The site on pig macrophage migration inhibitory factor posed a problem of mixed chemistry. Acidic and basic side chains lay close together among small nonpolar patches, on a surface of helices and adjoining loops. An antibody binding there had to bury nonpolar surface while leaving each charge either a partner or access to water.

Target sequence: MPMFVVNTNVPRASVPDGFLSELTQQLVQAMGKPAQYIAVHVVPDQLMAFGGSSEPCALCSLHSIGKIGGAQNRSYSKLLCGLLAERLRISPDRIYINYYDMNAANVGWNGSTFA

Starting antibody Fv: VH: EVKLHQSGAELVNPGASVKISCKAPGYIPTMLYTEWVKQRPGHGLEWIGEIDTVYGTTNYNEKFKDKATFTADTSSNTAYMQLSSLTSDDSAVYYCAKSRFGYWGQGTTVTVSS VL: DIELTQSPSSMYASLGERVTITCKASQDVRRWLNWFQQKPGKSPKTLIYHASLLMDGVPSRFSGSGSGQDYSLIISSLEFEDMGIYYCLQSYKSPSTFGGGTKLELK

Structure prediction before any mutation:
């Protein structure tokens, strides 16, 4: 069930064609969750400011049933900020990632919940 | 500590070619580019170029475009630099680096005999 | 090409001293600037990436600051193991370029 969303003011043309697949595979390795249950969404070309500046930035969320916690989230922040910096040239100090540990009853899939 | 492993020292004749390898451990998730750097006493550090080991694209410093050729084997997490038509000016220590110079190899000394 | 000018080119410092090394870029590098250390006969070791972010395992006495064209590496309290040559490098624009280095020696 991991869902990773990136909202960014980086232009669509600057997003590499393989970036969604790359994010998916990195999340498989980092979270130990199967690729078929991982959803990634990159939303470019957005009107955004970070610290009052329109320089490249990103506002992200990672939702998961489990695999969310203090030490794990620090590891995810290093990984995901690194990927966004290398691929999209977004400074790591202009990236926010919100982490959400979801109750299985609050996640809908395939006409039901994971409860 | 993360370390990249480079192939060993080379002693070669002028005009020959040499191929240097750079192997990353399989567990470094942000090692997307392999950078190549030349260091000689009195000449500082020079960027030779880079290869994107995920997409296979290369970017060469104009100074080295006729000297160096990059390849990569993603299945073994290994990048290669071939140096051709060697001269004494090519005698140097060559480094690989990954993650935008976050991690470095141990260096490979190339000595071109006179 | 973006030229990086380090100052000083060499310096002597005492243990416990605060050390500042500067790197001036010929144009804005948007904080895509690293600091690394190289000891004689050894490979480079990156200390700071993206101007101010500390690599894992690097002691907290190291810090980086700056933006635009002007960047600094600071060692808050010099230790014996900090002797060596310090370099800045920019990866904002191709070709990536390096500073000339700052040799740090014990006084």
């Amino acid at each position: 069930m991991p869902m990773f969303v990136v909202n960014t003011n980086v232009p669509r043309a600057s997003v590499p064609d393989g970036f969604l697949s790359e994010l998916t595979q990195q999340l498989v390795q980092a979270m130990g969750k199967p690729a078929q249950y991982i959803a990634v969404h990159v939303v470019p070309d957005q009107l955004m400011a970070f610290g009052g500046s329109s320089e490249p930035c990103a506002l992200c969320s990672l939702h998961s049933i489990g695999k969310i916690g203090g030490a794990q989230n620090r590891s995810y922040s290093k990984l995901l900020c690194g990927l966004l910096a290398e691929r999209l040239r977004i400074s790591p100090d202009r990236i926010y990632i919100n982490y959400y540990d979801m109750n299985a009853a609050n996640v809908g899939w395939n006409g039901s919940t994971f409860a | 500590e993360v370390k990249l492993h480079q192939s060993g020292a080379e002693l070669v004749n002028p005009g020959a070619s040499v191929k240097i390898s750079c192997k990353a451990p399989g567990y470094i998730p942000t090692m997307l580019y392999t950078e190549w750097v030349k260091q000689r006493p009195g000449h500082g550090l020079e960027w030779i170029g880079e290869i994107d080991t995920v997409y296979g694209t290369t970017n060469y410093n104009e100074k080295f475009k006729d000297k160096a050729t990059f390849t990569a084997d993603t299945s073994s997490n290994t990048a290669y630099m071939q140096l051709s038509s060697l001269t004494s000016d090519d005698s140097a220590v060559y480094y690989c680096a990954k993650s935008r110079f976050g991690y470095w190899g141990q260096g490979t000394t190339v000595t071109v005999s006179s | 090409d973006i030229e990086l000018t380090q100052s000083p080119s060499s310096m002597y410092a005492s243990l416990g001293e605060r050390v500042t090394i500067t790197c001036k870029a010929s144009q804005d590098v948007r904080r895509w600037l690293n600091w690394f250390q190289q000891k004689p006969g050894k490979s480079p070791k990156t200390l700071i990436y993206h101007a101010s972010l500390l690599m894992d395992g690097v002691p907290s006495r190291f810090s980086g600051s700056g933006s635009g064209q002007d960047y600094s590496l600071i060692i808050s309290s010099l230790e014996f193991e900090d002797m060596g040559i310090y370099y800045c490098l920019q990866s904002y624009k191709s070709p990536s370029t390096f500073g000339g280095g700052t040799k740090l020696e014990l006084k």

All structures and effects described here came from a predictive model, not from measurement, and may not reflect real binding. Numbering is sequential along each chain. Antibody residues are marked VH or VL, and unmarked residues belong to the target. Each variant was made from, and compared with, the best design up to that point, called the parent sequence.

## Variant 1: VH position 33

For VH Tyr33 to Ile, the model predicted improved binding. The tyrosine in CDR-H1 had only grazed Glu86 and Arg87, whereas isoleucine packed against Glu86. Neighboring VH Leu32 lost contact with Leu83 and Arg87, and VH Tyr55 lost a hydrogen bond to the Phe19 backbone. A compact, branched side chain evidently suited the position despite these losses, and it was carried forward.

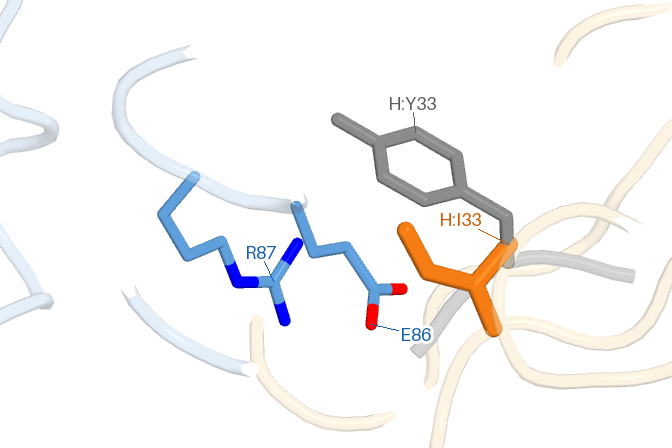
VH Tyr33 to Ile near Glu86 and Arg87, with the old side chain gray, the new one orange and target residues blue. The close-ups each come from a single predicted structure, whose polar contacts are dashed; some don't hold up in repeat predictions, and the text doesn't count them.

## Variant 2: VH position 33

With VH Ile33 to Leu, predicted binding appeared diminished. Isoleucine had rested against Glu86, but its isomer yielded no reliable pose. Since the two are similar in size and hydrophobicity, the position of the branch probably mattered. Isoleucine stayed.

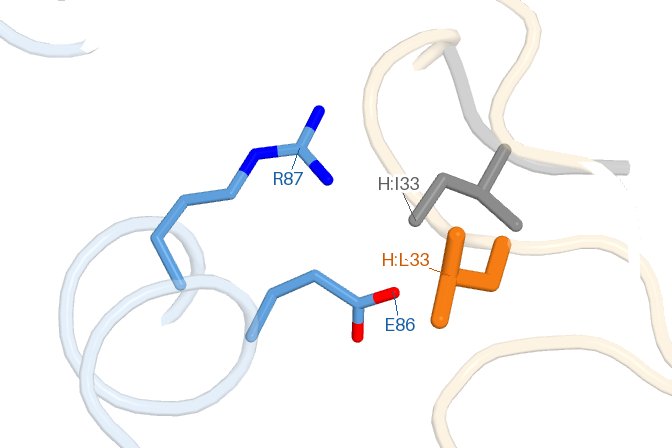
VH Ile33 to Leu beside Glu86 and Arg87.

## Variant 3: VH position 55

The VH Tyr55 to Asp variant was severely impaired in computed binding. This CDR-H2 tyrosine had lain against Pro16, Gly18 and Arg87, with hydrogen bonds to Glu22 and Arg87. With aspartate, the model could not place the antibody confidently. Losing nonpolar surface while bringing a negative charge toward Glu22 was a plausible cause, and the replacement was dropped.

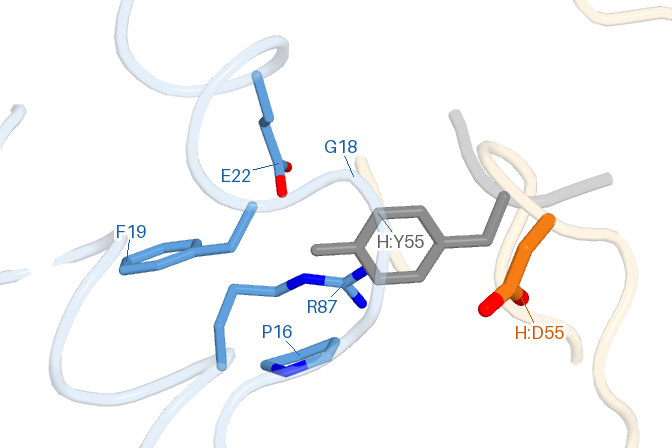
VH Tyr55 to Asp with Pro16, Gly18, Phe19, Glu22 and Arg87.

## Variant 4: VL positions 32 and 50

Relative to the parent sequence, VL Trp32 to Ile together with VL His50 to Tyr was predicted to favor complex formation. In CDR-L1, isoleucine kept the tryptophan's contact with Arg89 but gave up Ile90. In CDR-L2, histidine had packed and hydrogen bonded at Ser91, whereas tyrosine spread across Ala85 and the loop from Arg89 to Pro92, hydrogen bonding to the Ala85 backbone.

VH Tyr55 also gained packing on Glu22, while VL Asp56 lost its salt bridge to Lys78. The smaller residue may have made room for the larger, but their contributions could not be separated. Both were kept.

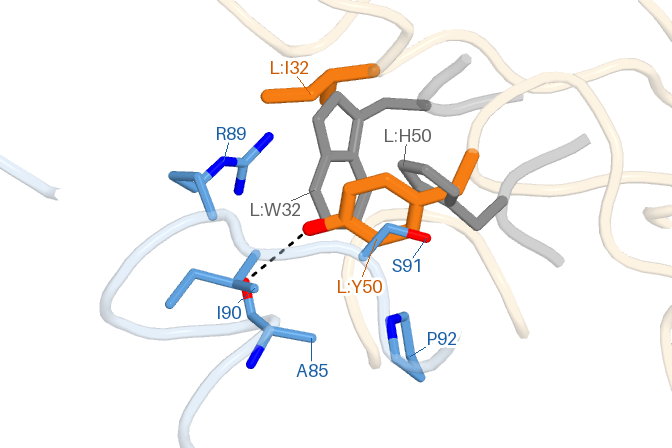
VL Trp32 to Ile and VL His50 to Tyr with Ala85 and the stretch from Arg89 to Pro92.

## Variant 5: VH position 100

VH Arg100 to His weakened modelled binding. The CDR-H3 arginine had hydrogen bonded to the Glu86 backbone, though its charge lay close to Arg89. Histidine preserved that bond, removed the like-charge pairing and packed on both residues. These contacts did not explain the decline, and arginine was retained.

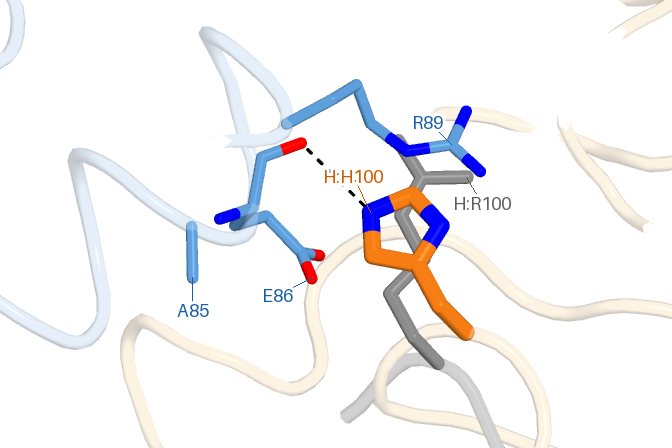
VH Arg100 to His near Ala85, Glu86 and Arg89.

## Variant 6: VH position 32

The prediction for VH Leu32 to Pro was improved binding. Leucine by now had no lasting contact with the target, whereas proline packed against Glu86 and Arg87, and VH Arg100 gained packing on Glu86. The ring may have stiffened CDR-H1 while covering the aliphatic stems of these charged side chains. Proline entered the parent sequence.

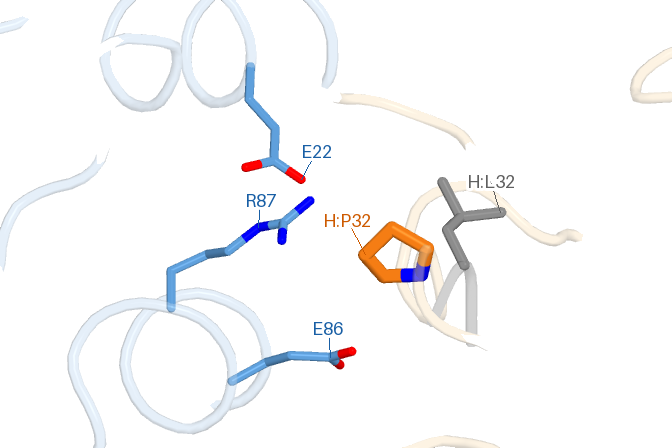
VH Leu32 to Pro with Glu22, Glu86 and Arg87.

## Variant 7: VL position 50

In the presence of VL Tyr50 to Leu, predicted binding fell sharply. Of the tyrosine's broad footprint, only contact with Arg89 remained, and the bond to the Ala85 backbone was gone. Nearby, VL Tyr49 left Pro92 and VL Leu53 left Asp93. New polar contacts from VL Arg31 to Glu55 and VL Ser91 to Arg89 did not compensate. The loop seemed to prefer a flat, polar ring, and tyrosine stayed.

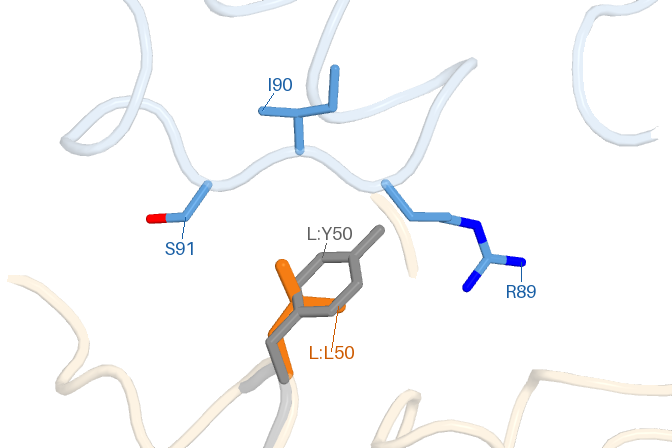
VL Tyr50 to Leu near Arg89, Ile90 and Ser91, with the old binder laid onto the new pose.

## Variant 8: VH position 32 and VL position 50

The variant combining VH Pro32 to Leu with VL Tyr50 to His was impaired in modelled binding. Leucine merely brushed Glu86, where proline had packed on Glu86 and Arg87. Histidine reached Ser91 and Pro92 but lost Ala85, Arg89 and Ile90. Although VH Tyr27 gained a hydrogen bond to Gln26, coverage shrank at both altered positions, so either could have contributed. Neither reversion was kept.

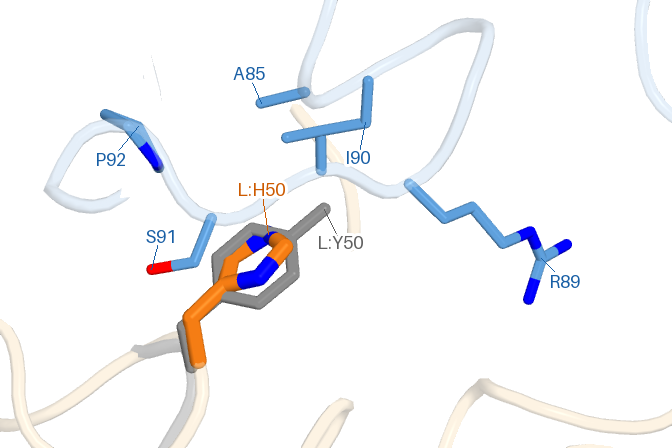
VL Tyr50 to His with Ala85 and the stretch from Arg89 to Pro92.

## Variant 9: VH position 33

Compared with the parent sequence, VH Ile33 to Thr was predicted to disfavor complex formation. Isoleucine now only skimmed Glu86 and Arg87, while threonine hydrogen bonded to Glu86. The salt bridge from VL Asp56 to Lys78 returned, but VH Arg100 lost packing on Glu86 and VL Tyr50 on Arg89. Isoleucine was retained. Its advantage over tyrosine, leucine and threonine suggested a shaping role that called for both beta branching and nonpolar character.

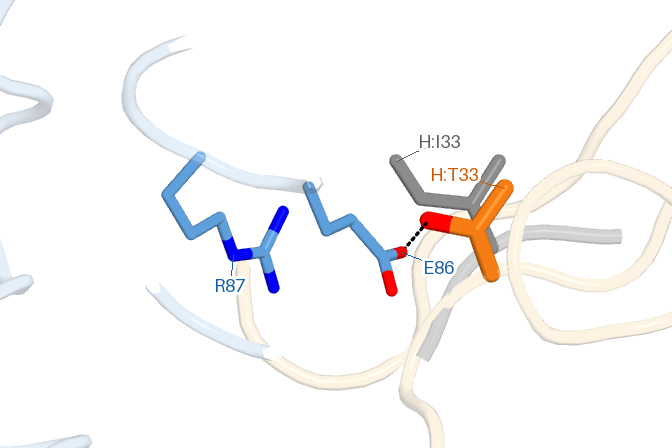
VH Ile33 to Thr beside Glu86 and Arg87.

## Variant 10: VH position 55 and VL position 50

VH Tyr55 to Trp, combined with VL Tyr50 to His, greatly weakened predicted binding. The tyrosines had covered separate patches, one around Gly18 and Glu22 and the other from Ala85 to Pro92. Without a dependable pose, no new contacts could be assigned and neither replacement could be singled out. Both were discarded.

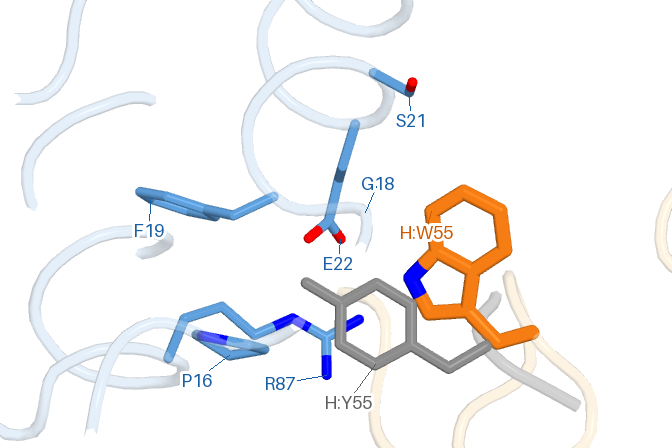
VH Tyr55 to Trp with Pro16, Gly18, Phe19, Ser21, Glu22 and Arg87.

## Variant 11: VH position 55 and VL position 50

For VH Tyr55 to Leu with VL Tyr50 to His, the model predicted essentially unaltered binding. Leucine still lay against Pro16, Gly18 and Arg87, though it lost Glu22 and the tyrosine's hydrogen bonds. Histidine kept only Arg89 and Ser91. The parent sequence stood.

Those hydrogen bonds thus appeared dispensable in this combination. Because the preceding variant differed only at VH position 55, its large loss pointed to tryptophan, perhaps too bulky for the patch.

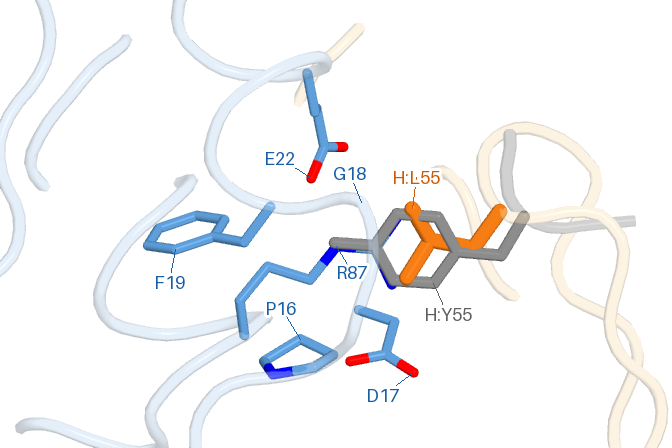
VH Tyr55 to Leu with Pro16, Asp17, Gly18, Phe19, Glu22 and Arg87.

## Variant 12: VL position 52

With VL Ser52 to Arg, computed binding appeared enhanced. The CDR-L2 serine had made no persistent contact, whereas arginine reached Asp93 and formed a salt bridge. VL Arg31 also paired with Glu55, and VL Ser91 gained a hydrogen bond to Arg89 as the VL Tyr92 backbone lost one. A long cation at an unused position probably added attraction at little cost in packing, and it was carried forward.

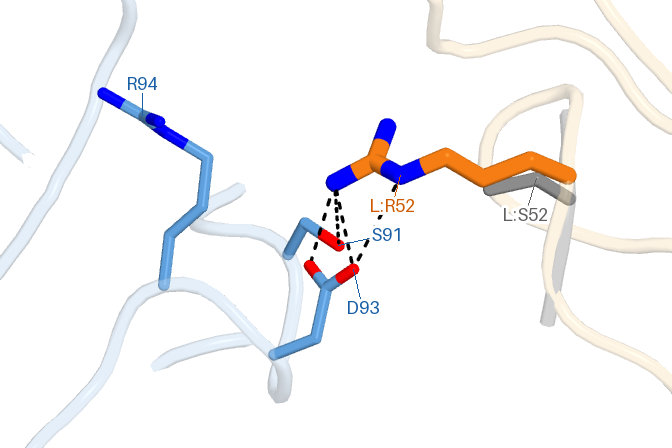
VL Ser52 to Arg near Ser91, Asp93 and Arg94.

## Variant 13: VH position 99

The VH Ser99 to Lys variant was impaired in predicted binding. Like the serine, this CDR-H3 lysine scarcely met Glu86, and it formed no salt bridge. Meanwhile VH Pro29 lost Gln26 and Leu79, and VH Thr30 lost Leu79. The longer side chain may have displaced CDR-H1 without finding a partner for its charge. Serine stayed.

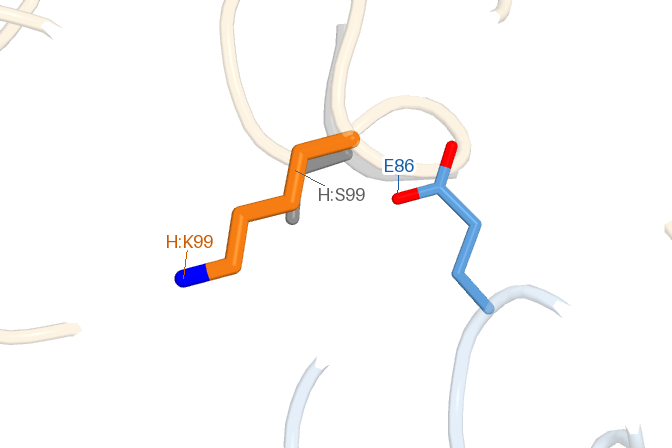
VH Ser99 to Lys near Glu86.

## Variant 14: VL position 91

Relative to the parent sequence, VL Ser91 to Trp seemed in the model to disfavor complex formation. The CDR-L3 backbone still bonded to Arg89, but the serine's side-chain hydrogen bond disappeared. The VL Tyr92 backbone regained its bond to Arg89, while VH Arg100 lost its packing there and a salt bridge it had acquired with Glu86. The indole possibly crowded this polar network, and it was not kept.

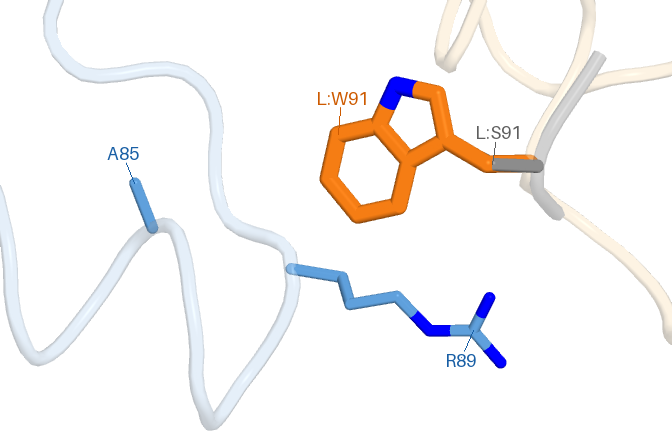
VL Ser91 to Trp with Ala85 and Arg89.

## Variant 15: VH position 100

VH Arg100 to His, tried in the newer parent sequence, left predicted binding about unchanged. Histidine matched the arginine's backbone hydrogen bond to Glu86 and its packing on Glu86 and Arg89. Losing the Glu86 salt bridge may have been offset by relief from repulsion with Arg89, although this would not explain the earlier decline. Histidine offered no gain in either setting, so arginine remained.

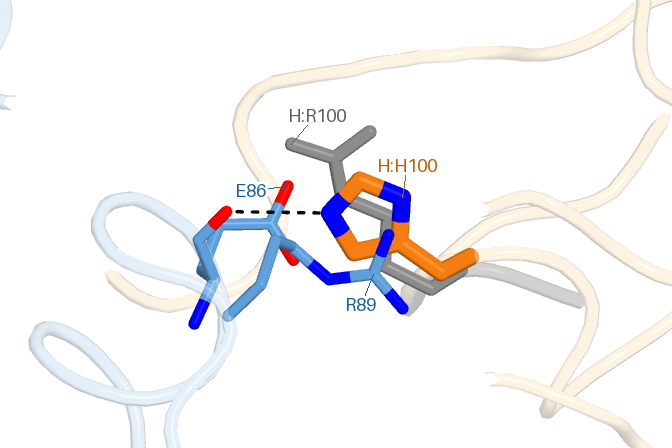
VH Arg100 to His with Glu86 and Arg89.

## Variant 16: VH position 29

The prediction for VH Pro29 to Phe was severely impaired binding. Proline had fitted against Gln26 and Leu79, but phenylalanine found no stable contact. Adjacent VH Thr30 came away from Leu79 and Gly82, and VH Arg100 lost its salt bridge to Glu86. The close fit of CDR-H1 probably relied on proline's small size or rigidity, and proline was retained.

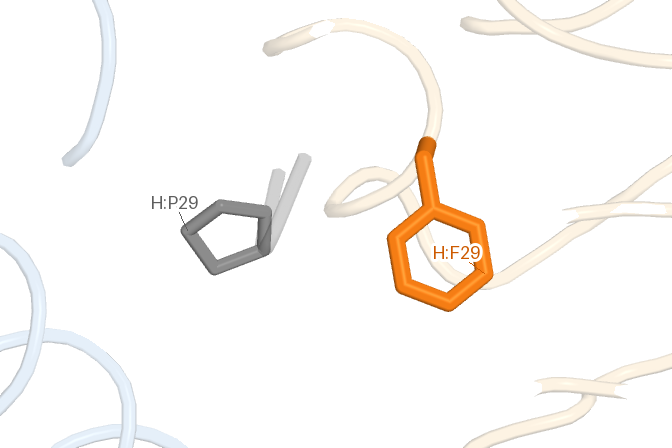
VH Pro29 to Phe, with the old binder laid onto the new pose and no target residue close enough to draw.

## Variant 17: VH position 30

In the presence of VH Thr30 to Asn, modelled binding was greatly diminished. Threonine had packed on Leu79 and Gly82, whereas asparagine made only glancing contact with Gln26. VH Pro29 lost Gln26 and Leu79, and VH Arg100 lost packing on Glu86. An amide was probably a poor substitute for threonine's methyl-bearing branch on this nonpolar helical face, and the replacement was dropped.

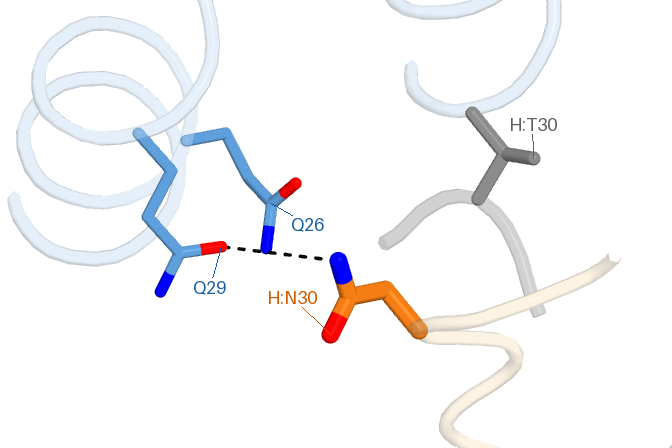
VH Thr30 to Asn with Gln26 and Gln29, the old binder laid onto the new pose.

## What the predictions favored

The best design was variant 12, which carried VH Leu32 to Pro, VH Tyr33 to Ile, VL Trp32 to Ile, VL His50 to Tyr and VL Ser52 to Arg. It was predicted to bind far better than the starting antibody, with a confidently modelled interface.

Final sequence: VH: EVKLHQSGAELVNPGASVKISCKAPGYIPTMPITEWVKQRPGHGLEWIGEIDTVYGTTNYNEKFKDKATFTADTSSNTAYMQLSSLTSDDSAVYYCAKSRFGYWGQGTTVTVSS VL: DIELTQSPSSMYASLGERVTITCKASQDVRRILNWFQQKPGKSPKTLIYYARLLMDGVPSRFSGSGSGQDYSLIISSLEFEDMGIYYCLQSYKSPSTFGGGTKLELK

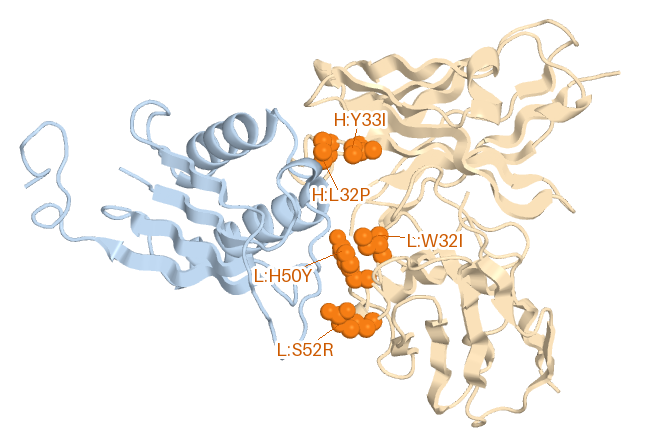
The final complex, with the target pale blue, the binder pale orange and side chains that differ from the start as orange spheres.

Along the helix from Leu79 to Arg87, the predictions favored compact, conformationally restricted residues: VH Pro29 and VH Thr30 against Leu79, and VH Pro32 against Glu86 and Arg87, with VH Ile33 alongside. The patch at Pro16 and Gly18 suited VH Tyr55, though leucine was tolerated in one combination. Ala85 and the loop from Arg89 to Pro92 were best covered by VL Tyr50, accompanied by VL Ile32.

Around this packing, the favored design paired charges: VL Arg52 with Asp93, VL Arg31 with Glu55, VH Arg100 with Glu86 and VH Asp52 with Arg87. The small VL Ser91 supplied hydrogen bonds to Arg89.

The predictions argued against added bulk at VH positions 29, 55 and 99 or VL position 91, an acid at VH position 55, an amide at VH position 30, and leucine at VH position 33 or VL position 50. A new hydrogen bond or salt bridge was generally not worth the loss of neighboring packing.